Sequence changes in a minibinder against a two-component system response regulator

The target was a two-component system response regulator from the Patescibacteria group.

Target sequence: MYKKKILLAEDNQFILRSFKHLLSEQGYEVDTVCDGALVVSIVKEFQPDVLVLDLILPNINGFDILKELRSSKEFDTLPIIVATSLGQNEDKEIVMNLGATDYIIKSQITGKDLVDKITKVLE

Starting binder sequence: EEEEEEEEEEITYEEVLKIVEEILEKFREYLKFEKDNRDLKEFMKFVENLRKSAKEHPDDAEALKFRYRWLQFIKKELDKEIEKVEKKLAQ

Computed backbone of the complex, before any changes:
Amino acid sequence: MYKKKILLAEDNQFILRSFKHLLSEQGYEVDTVCDGALVVSIVKEFQPDVLVLDLILPNINGFDILKELRSSKEFDTLPIIVATSLGQNEDKEIVMNLGATDYIIKSQITGKDLVDKITKVLE
Amino acid sequence: EEEEEEEEEEITYEEVLKIVEEILEKFREYLKFEKDNRDLKEFMKFVENLRKSAKEHPDDAEALKFRYRWLQFIKKELDKEIEKVEKKLAQ
């Protein structure tokens, strides 16, 4: 059986461990990255089926990461869920225009909501 | 993968509130040792908002059960972090 792979790009260790545990319990293979400068290289190496991407990361922010990934035909169809603490509507429009698949505010996510969003993009 | 360890009891909104308050008390305890921990403060706010989300859907048993199990994990991990700090201070 081949597990679907999720990459979590988040620099908050408490959030990373919490989300990793939640998704691993659902049967996903989960890897993490906390350094924005490493996200694209790890995407290439790990080959995730979904990227969960925080906009605020050290070194390279999530906006620039999203832009870089979508500039490549290799990743133009990779489901990218942007998950952030930012609640401004303007940020949502920006990330969706940059090619995000979905946008969620971390403080508004229930555990089930996160799992459901990932299930939906993997359909 | 099935979750068949034991019969799952109904989780109420009040039980979610109780575990959130327990977690928030532990956050305040931990912050005494981690004066300027932005990540911890952000995570504390995340937990507080899970309480608000539960309040919006207090009769959604599936969502309450999912939150409760997730909050139990969060509490367990926070207990481990506090224990590490306490052990370090005892040296």

All structures and binding outcomes described here were computed, and none came from measurement.

1. The F43L/F46T variant's predicted affinity decreased relative to the starting binder, which remained the reference. In binder helix 2, Phe43 had packed against target Phe14, Ile15 and Ser18, and Phe46 against target Phe19. Leu43 retained only Phe14 and Thr46 merely grazed Ile15, suggesting that the smaller pair covered this largely hydrophobic surface less well.

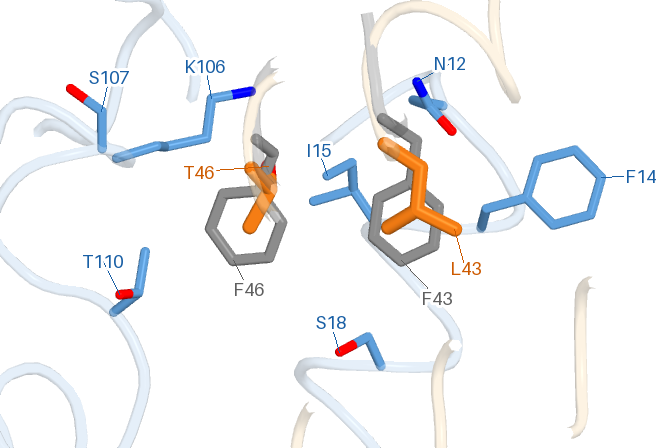
F43L/F46T, with old side chains in gray, new ones in orange and target residues, including Phe14, Ile15 and Ser18, in blue. Throughout, dashed lines are the polar contacts of just the one model drawn; the text goes by what most predictions agree on, which may be fewer bonds.

2. For I74M in binder helix 3, the computed verdict was improved binding. Ile74 had brushed target Ser18, whereas Met74 made no persistent contact, so any benefit was probably indirect. Binder Phe46 gained target Ile15, and binder Asn49 gained target Gln108 and the Ile109 backbone, although salt bridges to target Asp11 and Arg17 and a hydrogen bond to the Ser18 backbone were lost. This design became the reference.

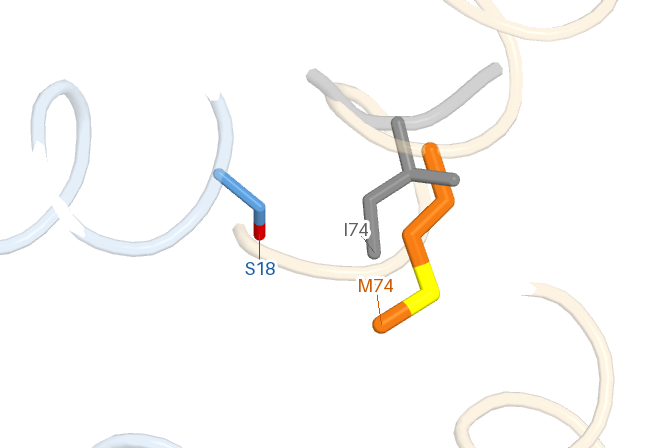
I74M beside target Ser18.

3. If F66Y/W70Y were made, binding would be expected to suffer severely. In helix 3, Phe66 had contacted target Lys112, while Trp70 had hydrogen-bonded to target Ser18 and lain against Phe19, Thr110 and Gly111. The variant could not be reliably placed on the target, and the two changes could not be judged separately.

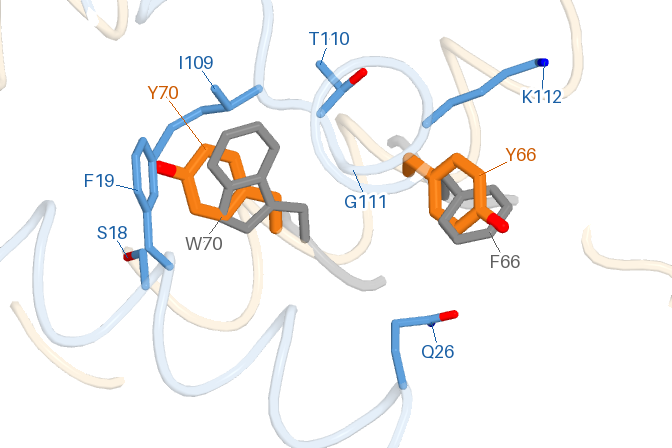
F66Y/W70Y near target Ser18, Phe19, Thr110, Gly111 and Lys112.

4. The F66Y/E77P variant's predicted affinity fell sharply, and no dependable complex emerged. Proline removed the salt bridge from binder Glu77 to target Arg17 and, lacking a backbone amide hydrogen, may have disrupted helix 3. The added hydroxyl of Tyr66, shared with design 3, may also have contributed.

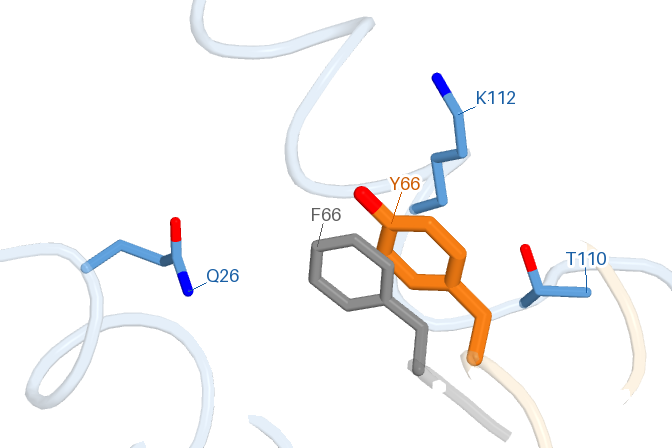
F66Y with target Gln26, Thr110 and Lys112.

5. The modelled verdict on F46Y/E77S was much weaker binding, with the bound arrangement left uncertain. Binder Phe46 had rested against target Ile15, Phe19 and Lys106, where a hydroxyl might be costly to bury. Ser77 also lacked the charge that had paired with target Arg17.

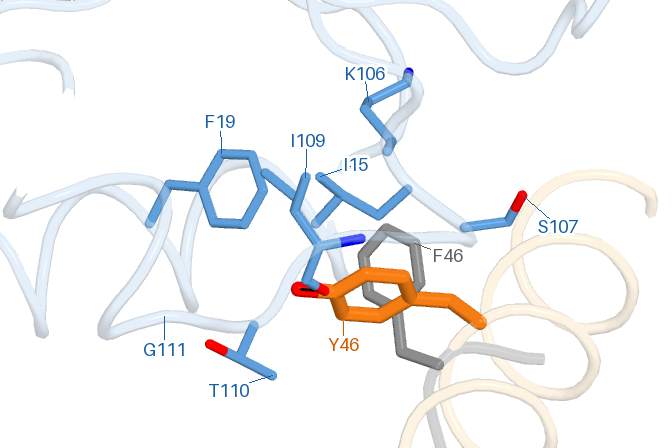
F46Y among target Ile15, Phe19 and Lys106.

6. With E42Q/F46Y, binding was predicted to be badly compromised. Glu42 in helix 2 had formed a salt bridge with target Lys106 and a hydrogen bond with Asn12, while lying near the like-charged Glu10. Neutral glutamine would give up the salt bridge, but Tyr46 was again a possible cause, and no trustworthy complex was available to distinguish them.

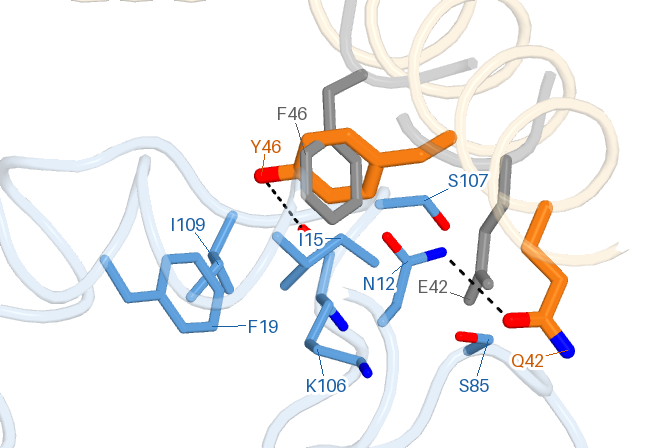
E42Q/F46Y near target Asn12, Ile15, Phe19 and Lys106.

7. The F73A variant's computed affinity decreased greatly. Phe73 in helix 3 had spanned target Arg17, Ser18 and His21, whereas alanine reached only His21. Binder Phe43 also lost target Ile15 and Ser18. New contacts elsewhere, including a salt bridge from binder Arg38 to target Asp11, apparently could not replace the ring's packing.

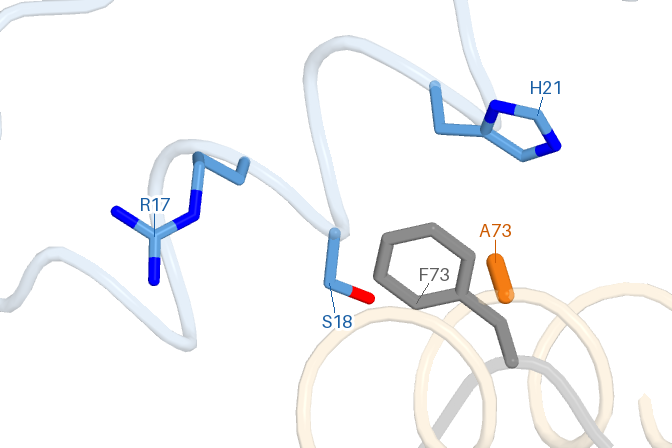
F73A facing target Arg17, Ser18 and His21.

8. For L50W/F73M, the prediction was far poorer binding, without a reliable bound structure. Leu50 in helix 2 had touched target Thr110, where tryptophan may have been too bulky. Flexible Met73 may also have substituted poorly for a flat ring against target Arg17, Ser18 and His21.

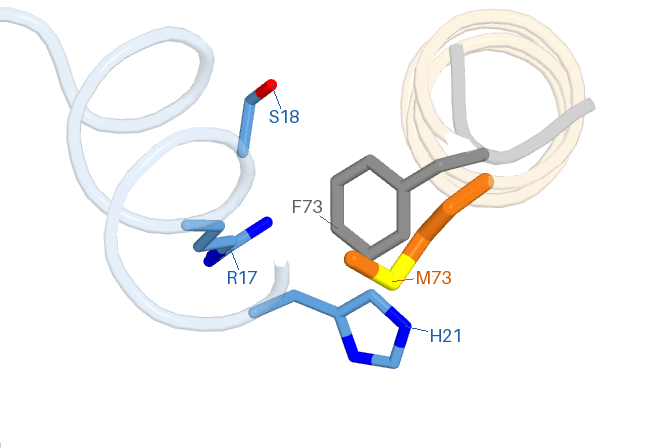
F73M beside target Arg17, Ser18 and His21.

9. If R67W were introduced, binding would be expected to weaken. Arg67 in helix 3 had no stable target contact, and tryptophan only skimmed target Thr110. Binder Phe46 exchanged target Ile15 for Thr110, and binder Lys84 approached the like-charged target Arg17. These shifts perhaps outweighed a new hydrogen bond from binder Asn49 to the target Gln108 backbone.

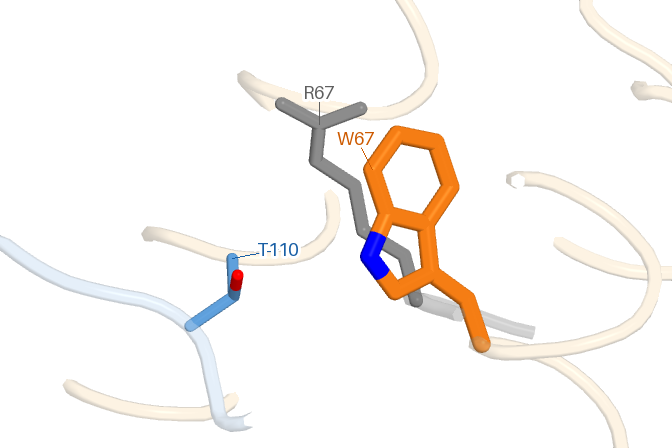
R67W next to target Thr110.

10. The F43Y/E81W variant's predicted affinity decreased. Tyr43 kept target Phe14 and Ile15 and replaced packing against Ser18 with a hydrogen bond. In helix 3, Trp81 contacted target Phe14, as Glu81 had. The contacts offered no clear explanation for the decline.

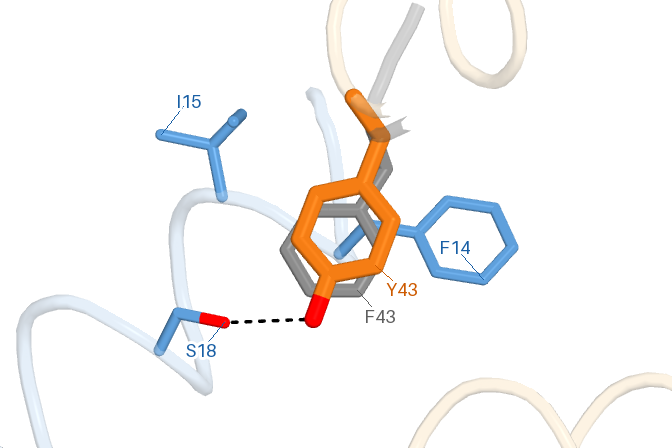
F43Y with target Phe14, Ile15 and Ser18.

11. The computed verdict on F73S was worsened binding. Serine lost target Arg17 and made only glancing contact with Ser18 and His21, again suggesting that this position needed a large side chain. The contacts did not show why serine cost less than alanine.

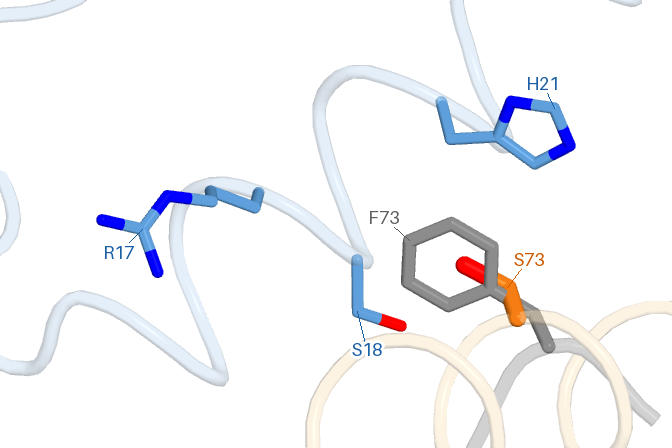
F73S opposite target Arg17, Ser18 and His21.

12. With N49Y/R67E, binding was predicted to improve greatly. In helix 2, Asn49 had hydrogen-bonded to the backbone of target Ser107 and Ile109; Tyr49 instead lay along the loop from Ser107 to Thr110. Unlike the unengaged Arg67, Glu67 hydrogen-bonded to target Thr110 and the backbone of Gly111 and Lys112. These last residues begin a helix, where exposed amide groups generally suit a carboxylate. Both changes entered the reference.

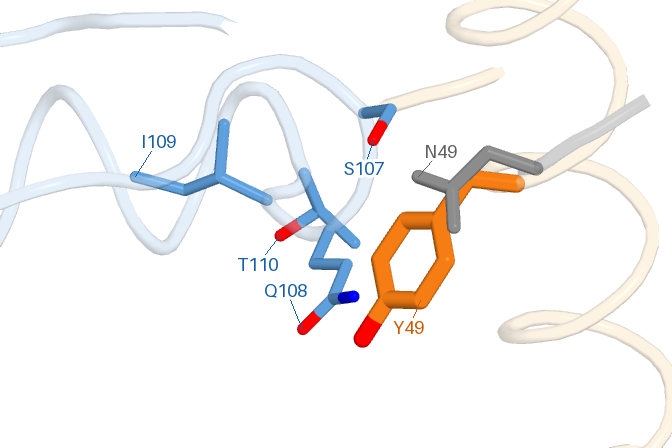
N49Y along target Ser107, Gln108, Ile109 and Thr110.

13. The E67K/F73W variant's modelled affinity decreased. Lys67 lost the glutamate's hydrogen bonds and scarcely reached target Thr110, while binder Phe66 lost target Gln26 and Val115. Trp73 kept target Ser18 and His21 and added Arg17, making lysine the likelier cause, although neither change was tested alone.

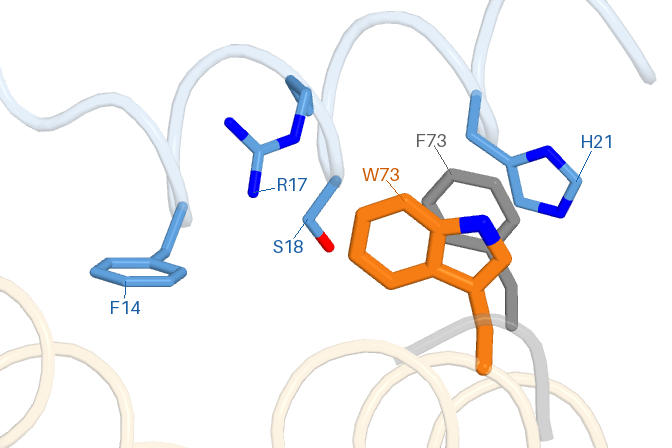
F73W near target Phe14, Arg17, Ser18 and His21.

14. For F66N/E67Y, the predicted verdict was much worse binding. Phe66 had nestled among target Leu22, Gln26, Gly111, Lys112 and Val115, none of which the small, polar asparagine held. Tyr67 touched target Thr110 but lacked the glutamate's hydrogen bonds. Both losses plausibly mattered.

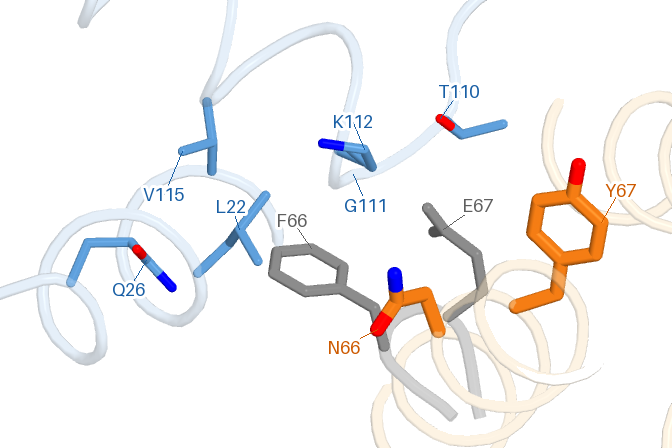
F66N/E67Y with target Leu22, Gln26, Thr110, Gly111, Lys112 and Val115.

15. If R38Q/Y49L were made, binding would be expected to decline. Neither residue at position 38 in helix 2 engaged the target steadily, and Leu49 met the same loop residues as tyrosine. However, binder Phe66 lost target Gln26, and binder Glu67 lost its bond to target Gly111. The broader tyrosine may have seated the binder better, though an effect of R38Q was not excluded.

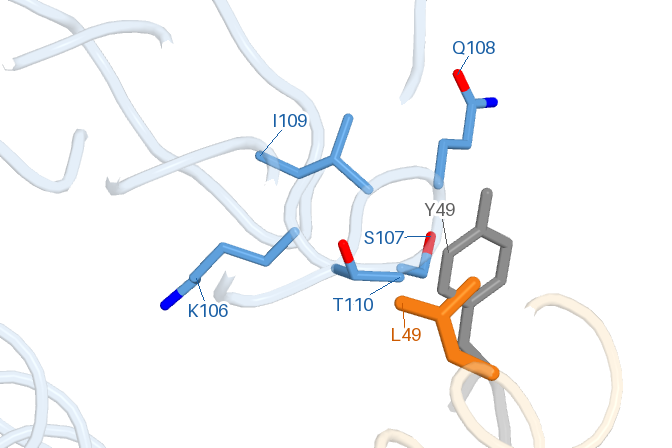
Y49L beside the target loop from Lys106 to Thr110.

16. The E67A variant's predicted affinity dropped steeply. Alanine made no lasting contact, forfeiting the hydrogen bonds to target Thr110, Gly111 and Lys112. This single change isolated the glutamate's importance and supported the inference that it capped the start of the target helix.

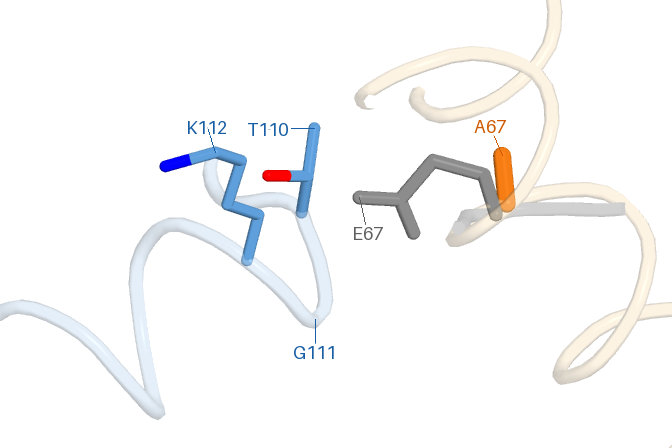
E67A near target Thr110, Gly111 and Lys112.

17. The computed verdict on F46I/K80E was improved binding. Phe46 had contacted target Phe19 and Ile109, whereas Ile46 settled against Ile15 and Lys106, and binder Glu42 gained packing against target Ser85. Position 80 in helix 3 had no steady target contact before or after. The branched, nonpolar isoleucine may have fitted better, but its effect was not separated from the charge reversal. Both changes were retained.

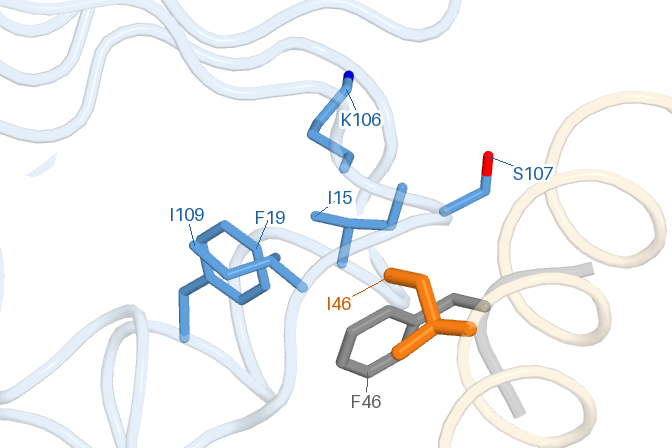
F46I among target Ile15, Phe19, Lys106 and Ile109.

Design 17 was the best overall. It carried F46I/N49Y/R67E/I74M/K80E, had a confidently modelled interface and was predicted to bind far better than the starting binder.

Final binder sequence: EEEEEEEEEEITYEEVLKIVEEILEKFREYLKFEKDNRDLKEFMKIVEYLRKSAKEHPDDAEALKFEYRWLQFMKKELDEEIEKVEKKLAQ

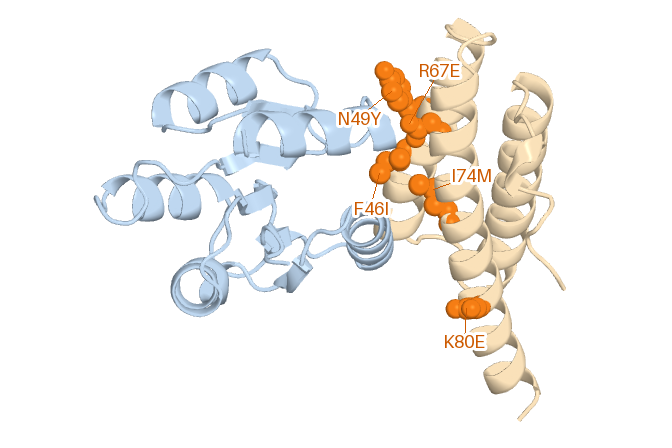
The final complex, with the target in pale blue, the binder in pale orange and side chains differing from the start as orange spheres.

The predictions favored a binder whose helices 2 and 3 combined hydrophobic packing with well-placed acidic groups. Single changes gave the clearest support to glutamate at binder position 67, facing target Thr110 to Lys112, and to a large side chain such as phenylalanine at 73, covering target Arg17, Ser18 and His21. Met74 was also favored, despite lacking direct contact. Tyr49 along the target loop, Ile46 against target Ile15 and Lys106, and the noncontacting Glu80 were each favored only as part of a pair.

The preferred interface retained binder Phe43 against target Phe14 and Ile15, binder Phe66 against target Leu22 and Val115, and binder Trp70 against target Ser18 and Phe19. Binder Glu42 and Glu77 paired with target Lys106 and Arg17, respectively. The predictions disfavored small residues at 73 and loss of the carboxylate at 67. On the less certain evidence of paired changes, they also disfavored tyrosine at 43, 46 or 66, smaller replacements for the aromatics at 43, 66 and 70, and removal of the acids at 42 and 77.